# Designing an Antibody Against the CTCK Domain of Human CCN1

The binder covers a patch of strands and adjoining loops on the CTCK domain of human CCN family member 1 (CCN1). This surface mixes aromatic and aliphatic side chains with exposed backbone and a positively charged lysine.

Target sequence: CSKTKKSPEPVRFTYAGCLSVKKYRPKYCGSCVDGRCCTPQLTRTVKMRFRCEDGETFSKNVMMIQSCKCNYNCP

Starting antibody Fv: VH: QVQLVQSGAEVKKPGASVKVSCKAFGYTFTNYLIHWVRQAPGQGLEWVGWIDPQDGETNYAQKFQGRVTMTRDTSISTAYMELSRLRSDDTAVYYCARGRINPEPFDIWGQGTMVTVSS VL: DIQMTQSPSSVSASVGDRVTIACRASESVDIFLNWYQQRPGKAPQLLIYAASNLYSGVPSRFSGSGSGTDFTLTINSLQPEDFATYYCQQNRSRRTTFGGGTKLEIK

Co-folded model of the target and the binder:
Amino acid sequence: CSKTKKSPEPVRFTYAGCLSVKKYRPKYCGSCVDGRCCTPQLTRTVKMRFRCEDGETFSKNVMMIQSCKCNYNCP
Amino acid sequence: QVQLVQSGAEVKKPGASVKVSCKAFGYTFTNYLIHWVRQAPGQGLEWVGWIDPQDGETNYAQKFQGRVTMTRDTSISTAYMELSRLRSDDTAVYYCARGRINPEPFDIWGQGTMVTVSS
Amino acid sequence: DIQMTQSPSSVSASVGDRVTIACRASESVDIFLNWYQQRPGKAPQLLIYAASNLYSGVPSRFSGSGSGTDFTLTINSLQPEDFATYYCQQNRSRRTTFGGGTKLEIK
């Protein structure tokens, strides 16, 4: 995969029917020219705050992709 | 391969309990919710609840509150659903499914576990 | 809990037909509505998420639309492998719920 792609616009994450308080531009893995699998190489954990329709809030650790690589071992 | 693999079929008598397992492969187990959904023969899908493997937090459908317990073992990437005081209308295929974080559809499902409750 | 009502409960159609399945929520679910396909004897599979987004690998003949309380799933050129039951699901609330299903029979 030649590219780690990034969301063109900020979006709210969803979790258990709730939305993140902040918007983020997540990265995701694209595709590999040679047919190999494009999978996360580096990740980091972000503690995100979520708000539900009824006003409840909570925080959860969310894995965020930092970079992707091409692998022969497809998950 | 990203997949969820469930334990085998169970036959139980009314009043007993059943515990179904769901083992995750090919992804980081603690990053995603595990939902449980059942389907009685010839019927639709019915959500039972979810567990968050990060901390063990659970949320159950009202219908199952007090009879269902969801647990997990992060060392073997496995979630469990235990249903107690079984009755004949609990006969169903029980599925586990992974809740994707953003957005949060159920993108990976286990193969299902048939639980039969009969006298 | 939010009730999800699907219509029709079953539909018969020919290969190549356009089929539309409706899903109605008892209160607004915004765009937080997903569609699943379940073939006989198999686990459900994700088709559409967030009302209109095609899941990876799903053929473009499938589309979803709607917001609020009224949603539709459309199959534009029915294929033999589309014989299945289709479910909508809201995940707007903390207690997600499914519609009753629509069985699609191919003639």
């Amino acid at each position: 995969c030649s590219k780690t792609k990034k969301s063109p616009e900020p979006v709210r994450f969803t979790y258990a029917g709730c939305l993140s308080v902040k918007k983020y531009r997540p990265k995701y893995c694209g595709s590999c020219v040679d047919g190999r699998c494009c999978t996360p190489q580096l990740t980091r954990t972000v503690k995100m705050r979520f708000r539900c329709e009824d006003g409840e809030t909570f925080s959860k650790n969310v894995m965020m992709i930092q970079s992707c690589k091409c692998n022969y071992n497809c998950p | 391969q990203v997949q969820l693999v469930q334990s085998g079929a169970e036959v139980k008598k009314p009043g007993a309990s059943v515990k179904v397992s769901c083992k995750a492969f090919g992804y980081t187990f603690t990053n995603y919710l595990i939902h449980w959904v059942r389907q009685a023969p010839g019927q639709g899908l019915e959500w039972v609840g979810w567990i968050d493997p990060q901390d063990g937090e659970t949320n159950y459908a009202q219908k199952f509150q007090g009879r269902v317990t969801m647990t997990r073992d992060t060392s073997i990437s496995t979630a469990y659903m235990e249903l107690s005081r079984l009755r004949s209308d609990d006969t169903a295929v029980y599925y586990c499914a992974r809740g994707r974080i953003n957005p949060e559809p159920f993108d990976i499902w286990g193969q299902g576990t048939m639980v039969t409750v009969s006298s | 809990d939010i009730q999800m009502t699907q219509s029709p409960s079953s539909v018969s159609a020919s290969v190549g037909d356009r089929v539309t399945i409706a899903c109605r929520a008892s209160e607004s679910v915004d765009i937080f509505l997903n569609w699943y396909q379940q073939r006989p004897g198999k686990a459900p599979q994700l088709l559409i998420y967030a009302a209109s987004n095609l899941y990876s690998g799903v053929p473009s003949r499938f589309s979803g639309s709607g917001s609020g309380t009224d949603f539709t799933l459309t199959i534009n050129s029915l294929q033999p492998e589309d014989f299945a039951t289709y479910y909508c699901q809201q995940n707007r609330s903390r207690r997600t719920t499914f519609g009753g299903g629509t069985k699609l029979e191919i003639k």

Numbering runs sequentially along each chain. All complexes are modelled and all outcomes are predicted from them, so nothing here is measured.

At the start, heavy-chain Leu33 and Ile101 lie against target Tyr15, while heavy-chain Asp52, Asp55 and Glu57 form salt bridges with target Lys60. Each candidate mutates the baseline, the best design so far, and is compared with it.

## Candidate 1

Problem: What does light-chain N91F/R95K in CDR-L3 do?

Solution: Predicted affinity is about the same, and the baseline stays. Asn91 grazes target Gly17, whereas Phe91 rests on target Thr14. Neither residue at 95 holds a steady contact. Heavy-chain contacts are both gained and lost, perhaps cancelling out.

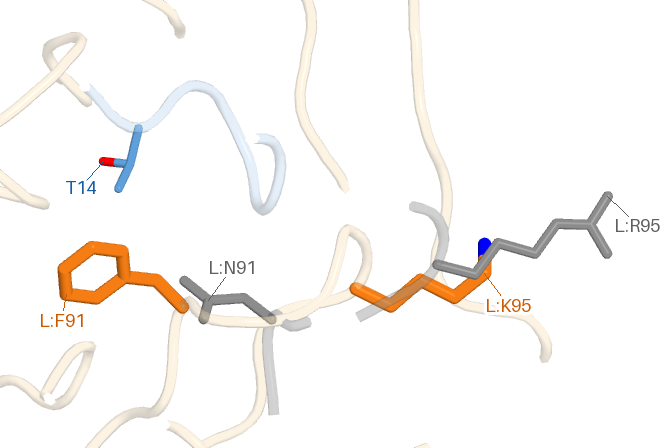
Light-chain N91F/R95K beside target Thr14, with old side chains gray, new ones orange and target residues blue. Throughout, dashed lines are the polar contacts of just the one model drawn; only those that persist from model to model count as bonds in the text.

## Candidate 2

Problem: How does heavy-chain P105Y in CDR-H3 fare with light-chain N53S in CDR-L2?

Solution: The pair is predicted to weaken binding and is dropped. Neither original residue steadily touches the target, and the new complex is too uncertain for contacts to explain the loss.

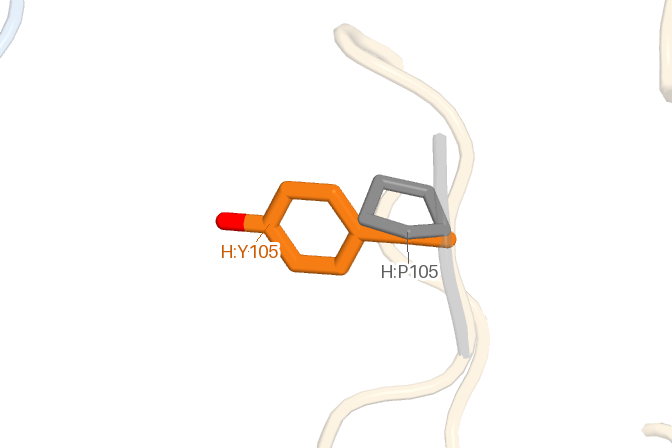
Heavy-chain P105Y, with the old binder overlaid on the new pose and no target residue close enough to draw.

## Candidate 3

Problem: What follows from heavy-chain E104P with light-chain N91W?

Solution: This candidate is expected to be a weaker binder and is set aside. In CDR-H3, Glu104 hydrogen-bonds to the backbone of target Tyr15, Ala16 and Gly17. Proline's side chain cannot do that, but the new placement is unreliable, and the bulky tryptophan could also be responsible.

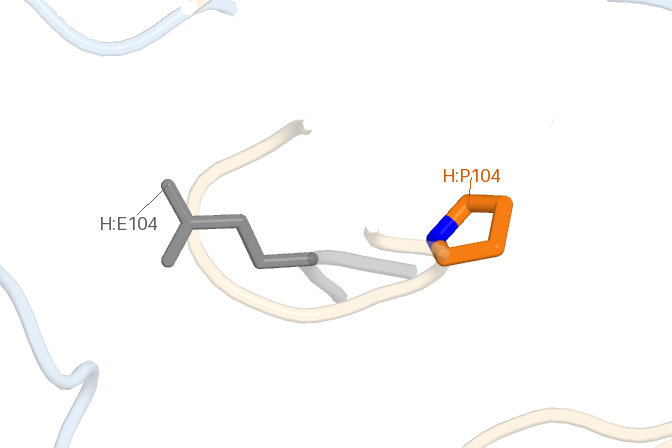
Heavy-chain E104P, with the old binder overlaid on the new pose and no target residue in range.

## Candidate 4

Problem: Does heavy-chain P103L in CDR-H3 matter?

Solution: Predicted affinity hardly moves, so the baseline stands. Pro103 only brushes target Thr14, suggesting there is little to lose. Where the leucine sits is uncertain.

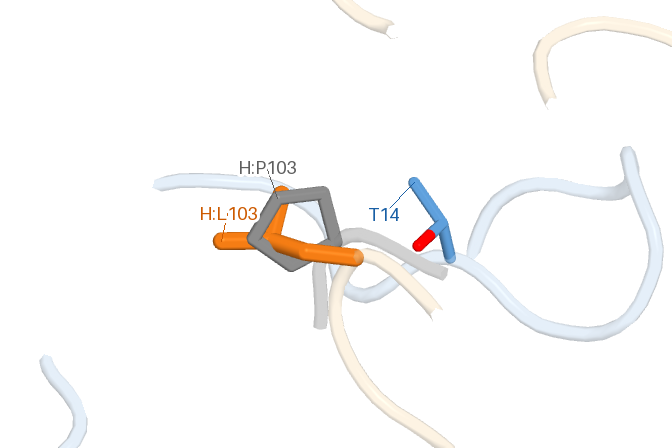
Heavy-chain P103L near target Thr14.

## Candidate 5

Problem: What is the effect of heavy-chain Q54N/N102F?

Solution: It is expected to reduce affinity and is not kept. Gln54 in CDR-H2 hydrogen-bonds to the backbone of target Asn61, and Asn102 in CDR-H3 lies against target Phe13. A shorter amide might not reach, or a phenyl ring might crowd the loop, but no dependable model settles the matter.

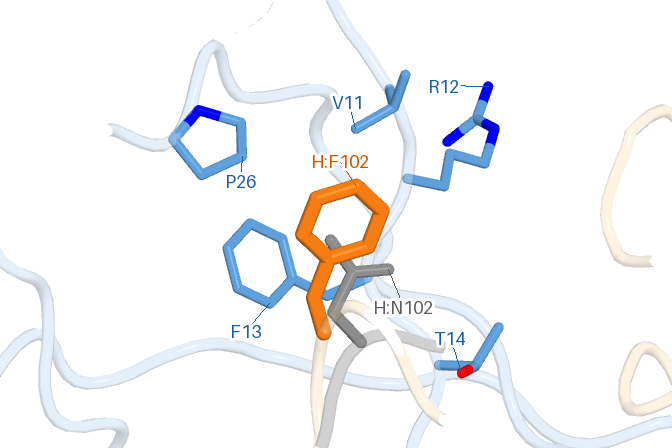
Heavy-chain N102F among target Val11, Arg12, Phe13, Thr14 and Pro26.

## Candidate 6

Problem: How does heavy-chain E57D/I101Y compare with the baseline?

Solution: It is inferior by the score and is discarded. Glu57 in CDR-H2 pairs with target Lys60, and Ile101 in CDR-H3 presses on target Tyr15. Aspartate shortens the acid's reach and tyrosine adds bulk. Either could disturb the fit, though the new geometry is unresolved.

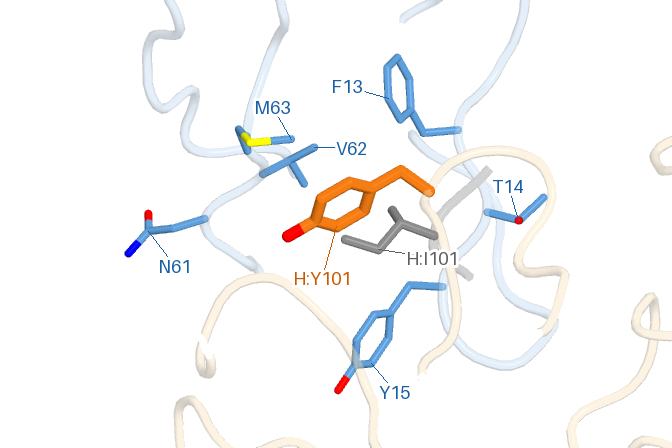
Heavy-chain I101Y with target residues including Phe13, Tyr15, Val62 and Met63.

## Candidate 7

Problem: What does heavy-chain Q54E do alone?

Solution: Predicted affinity is lower, so Gln54 stays. Glutamate cannot donate a side-chain hydrogen bond to the backbone of target Asn61, and it adds charge to an already acidic loop. Both explanations are tentative, since the mutant cannot be placed reliably.

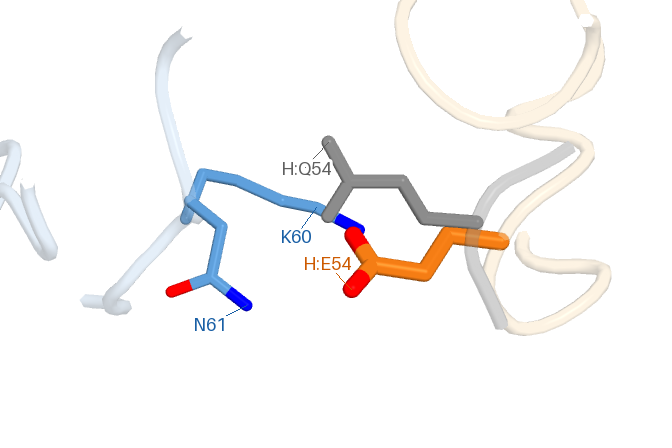
Heavy-chain Q54E near target Lys60 and Asn61.

## Candidate 8

Problem: What happens with heavy-chain N31W/D52Y?

Solution: Predicted binding is roughly unchanged, and the baseline remains. Asn31 in CDR-H1 touches target Met63, while Asp52 in CDR-H2 bonds to target Tyr15 and Lys60. Tyrosine gives up the charge needed for a salt bridge, and the uncertain model does not explain why this is tolerated.

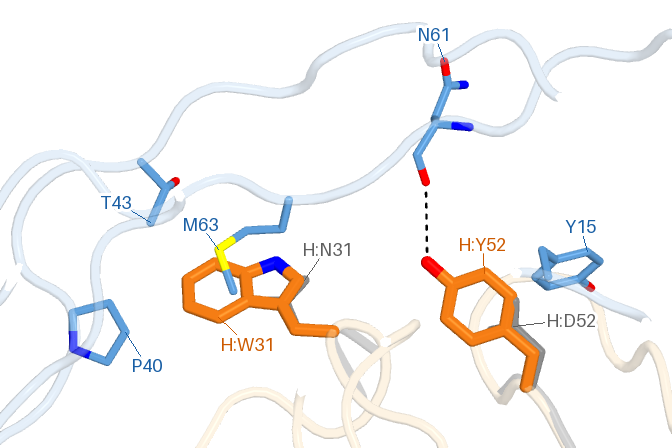
Heavy-chain N31W/D52Y, with the old binder overlaid on the new pose, near target Tyr15, Pro40, Thr43, Asn61 and Met63.

## Candidate 9

Problem: How does heavy-chain Y32A in CDR-H1 fare?

Solution: It is about level by the score and is not adopted. Tyr32 only skims target Met63, and alanine makes no lasting contact, so the ring probably contributes little here.

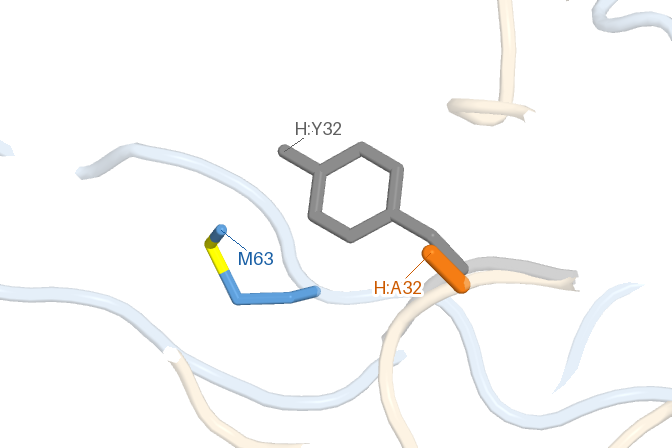
Heavy-chain Y32A near target Met63.

## Candidate 10

Problem: What comes of heavy-chain Q54E/E104D?

Solution: The pair is predicted to weaken binding and is dropped. Aspartate may be too short for Glu104's bonds to the target backbone from Tyr15 to Gly17, although the new arrangement is unclear. Q54E is already unfavorable alone, so E104D cannot be singled out.

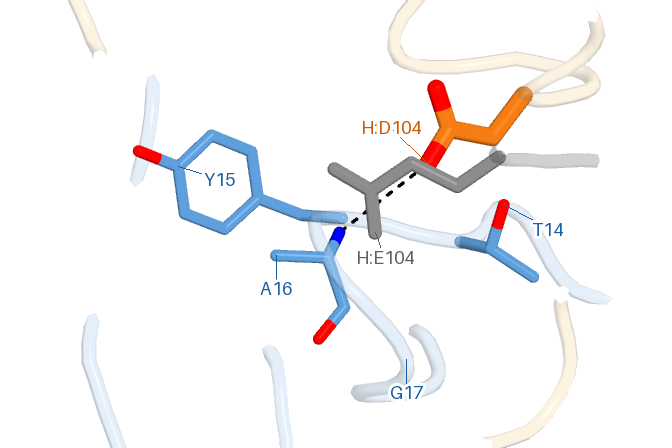
Heavy-chain E104D beside target Thr14, Tyr15, Ala16 and Gly17.

## Candidate 11

Problem: What is the effect of heavy-chain N102G/E104P?

Solution: This candidate is expected to be a far stronger binder and becomes the baseline. Gly102 retains only a trace of Asn102's contact with target Phe13, and Pro104 loses Glu104's hydrogen bonds.

The antibody shifts on the target. Heavy-chain Trp50 now meets target Tyr15, while heavy-chain Tyr32 and Arg100 engage target Met63. Losses include the salt bridge from heavy-chain Glu57 to target Lys60. Flexible glycine and rigid proline may together let CDR-H3 settle differently, but neither earns the credit alone, and E104P also appears in the unfavorable candidate 3.

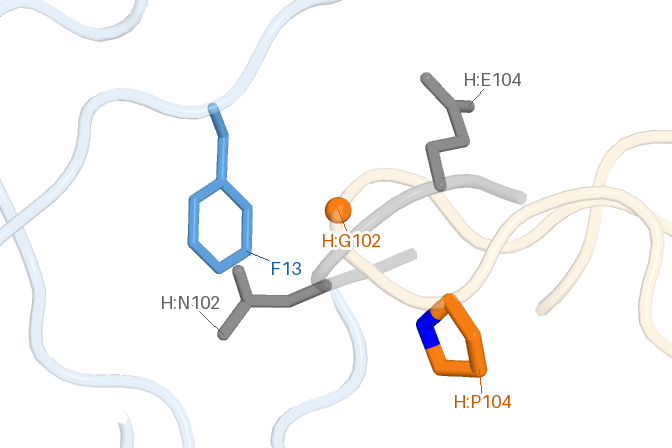
Heavy-chain N102G/E104P near target Phe13, with the old binder overlaid on the new pose.

## Candidate 12

Problem: What does heavy-chain P103L/P105Y do in this loop?

Solution: It is expected to enhance affinity and is carried forward. Leu103, like the proline before it, nestles against target Phe13 and Pro26, a nonpolar patch suited to leucine. Position 105 still has no steady contact.

Heavy-chain Gly102 gains a backbone-to-backbone hydrogen bond with target Thr14, which heavy-chain Pro104 now touches, while some contacts with target Val62, Met63 and Ile65 fade. Removing two prolines may free the loop to align with the target strand. Neither mutation brings a gain in candidates 2 and 4, so context seems to matter.

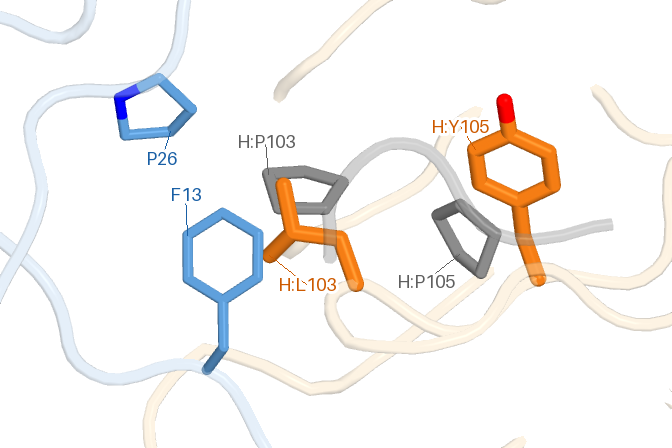
Heavy-chain P103L/P105Y with target Phe13 and Pro26.

## Candidate 13

Problem: How does heavy-chain R100M in CDR-H3 compare?

Solution: Predicted affinity is slightly lower, so Arg100 stays. Both side chains lean on target Met63, and the mutant adds contacts elsewhere, including heavy-chain Leu103 with target Tyr28. The contacts do not account for the small decline.

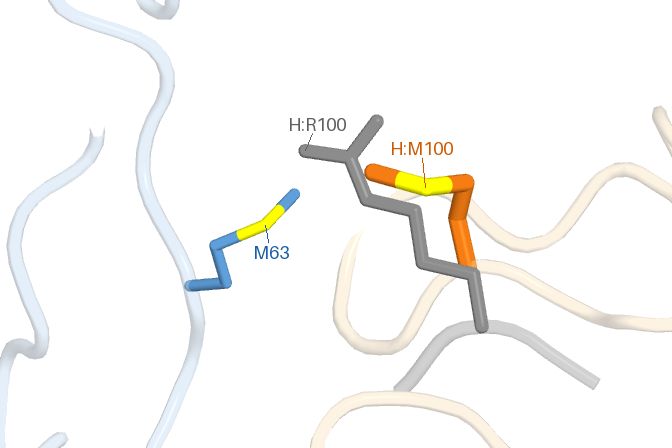
Heavy-chain R100M beside target Met63.

## Candidate 14

Problem: What follows from heavy-chain G102N with light-chain F32L?

Solution: The pair is predicted to weaken binding greatly and is rejected. Gly102 bonds to the backbone of target Thr14, while Phe32 in CDR-L1 covers target Thr14 and Leu19. Asparagine may distort the loop, and leucine offers less surface than the ring. With no trustworthy model, both remain possible causes.

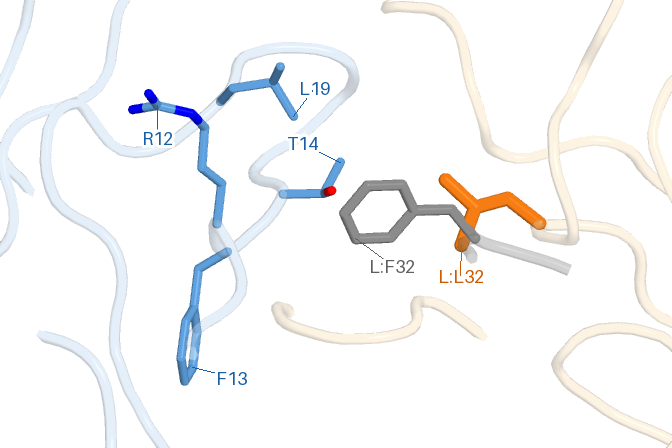
Light-chain F32L near target Arg12, Phe13, Thr14 and Leu19.

## Candidate 15

Problem: What happens with heavy-chain R100E/P104G?

Solution: Predicted affinity is similar, and the baseline holds. Position 100 lets go of target Met63, position 104 leaves target Thr14, and heavy-chain Leu103 loses its nonpolar contacts. New contacts from heavy-chain Asn31 and Ile101 to target Met63 and Val62 may compensate.

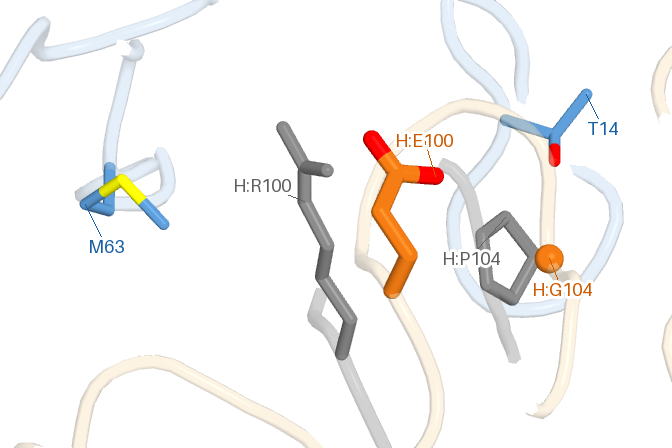
Heavy-chain R100E/P104G with target Thr14 and Met63.

## Candidate 16

Problem: How does light-chain R92Y in CDR-L3 fare?

Solution: It roughly ties by the score and is not kept. Arg92 hydrogen-bonds to the backbone of target Gly17 and lies along target Leu19. Tyr92 instead makes a backbone hydrogen bond to target Thr14, apparently an even trade.

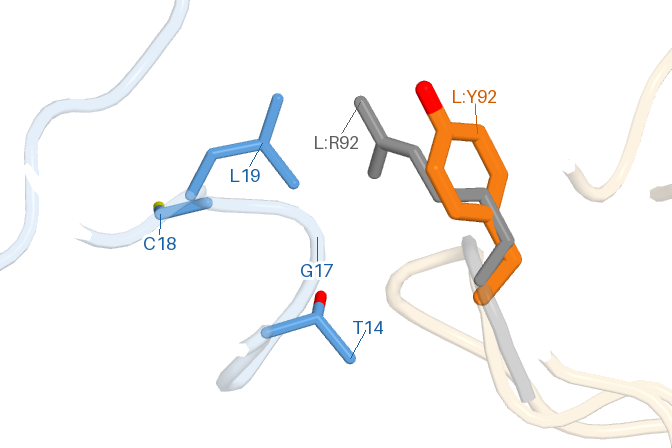
Light-chain R92Y near target Thr14, Gly17, Cys18 and Leu19.

## Candidate 17

Problem: What does light-chain N53T in CDR-L2 do?

Solution: Predicted affinity is slightly higher, and the mutation joins the baseline. Asn53 scarcely reaches target Tyr28, whereas Thr53 sits against it. Threonine's methyl group plausibly suits the aromatic ring better than an amide does.

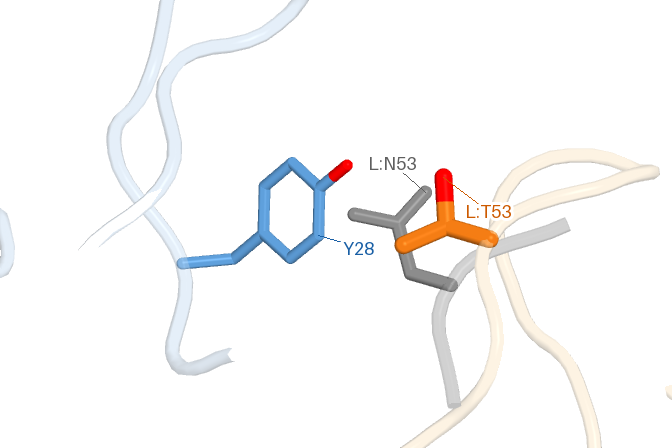
Light-chain N53T beside target Tyr28.

## Candidate 18

Problem: What comes of heavy-chain Y32V/Q54N?

Solution: Binding is predicted to stay much the same, so the baseline is retained. Tyr32 only grazes target Met63, and Gln54 now only grazes target Lys60 and Asn61. Their smaller replacements make no steady contact, probably at little cost, and heavy-chain Glu57 regains its salt bridge with target Lys60.

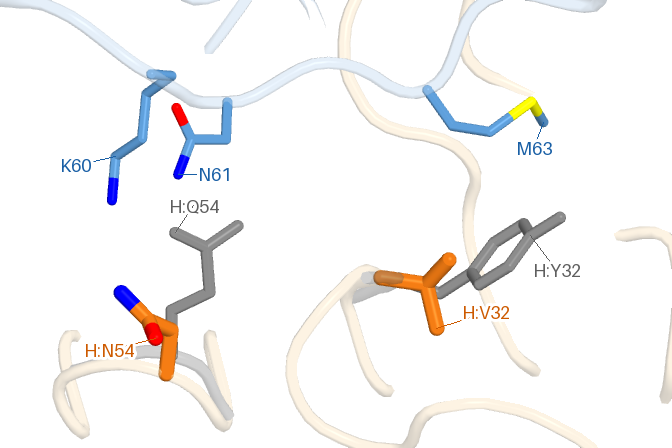
Heavy-chain Y32V/Q54N with target Lys60, Asn61 and Met63.

## Candidate 19

Problem: How does heavy-chain E57A/G102S compare?

Solution: It is expected to be a much weaker binder and is dropped. Ala57 loses Glu57's hydrogen bond to target Tyr15. Ser102 keeps the backbone bond to target Thr14 and adds contacts with target Phe13 and Val62. Elsewhere, heavy-chain Asp55 loses its salt bridge to target Lys60, and light-chain Ser56 its bond to target Cys38. The lost polar bonds or crowding at 102 may outweigh the new contacts.

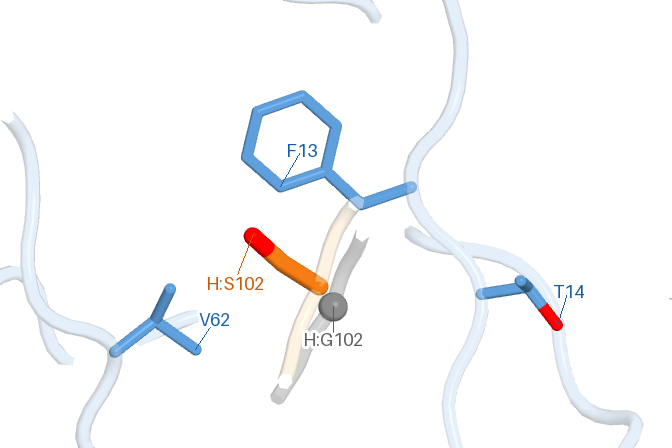
Heavy-chain G102S among target Phe13, Thr14 and Val62.

## The final design

Candidate 17 is the best overall, with a confidently modelled interface and far higher predicted affinity than the start. It carries heavy-chain N102G/P103L/E104P/P105Y and light-chain N53T.

Final sequence: VH: QVQLVQSGAEVKKPGASVKVSCKAFGYTFTNYLIHWVRQAPGQGLEWVGWIDPQDGETNYAQKFQGRVTMTRDTSISTAYMELSRLRSDDTAVYYCARGRIGLPYFDIWGQGTMVTVSS VL: DIQMTQSPSSVSASVGDRVTIACRASESVDIFLNWYQQRPGKAPQLLIYAASTLYSGVPSRFSGSGSGTDFTLTINSLQPEDFATYYCQQNRSRRTTFGGGTKLEIK

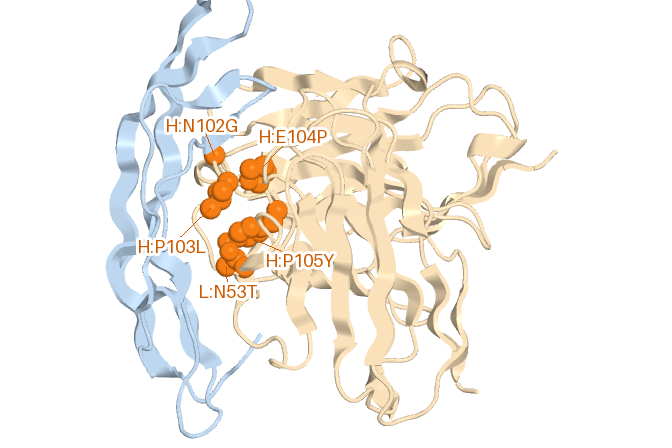
The whole final complex, with the target pale blue, the binder pale orange and side chains that differ from the start as orange spheres.

## What this target wants from a binder

The predictions favor a CDR-H3 that lies close along the target strand from Phe13 to Tyr15. On the heavy chain, that means glycine at 102 bonding to the backbone of target Thr14, flanked by nonpolar Ile101 on target Tyr15 and Leu103 on target Phe13 and Pro26. Proline suits position 104 alongside Gly102, although glycine there is tolerated together with R100E.

The favored model also surrounds target Tyr15 with hydrophobic heavy-chain Leu33 and Trp50, while acids at heavy-chain 52, 55 and 57 bond to target Tyr15 or Lys60. On the light chain, aromatic Phe32 covers target Thr14 and Leu19, and threonine at 53 adds a small predicted gain at target Tyr28. Heavy-chain 32 and light-chain 92 appear more forgiving.

The predictions argue against another acid at heavy-chain 54. They also caution against replacing heavy-chain Gly102, shortening heavy-chain Glu57, enlarging heavy-chain Ile101 or removing the ring of light-chain Phe32, though each of these warnings rests on paired mutations. Extra contacts alone do not ensure higher predicted affinity, and the shape of the whole loop appears to matter more.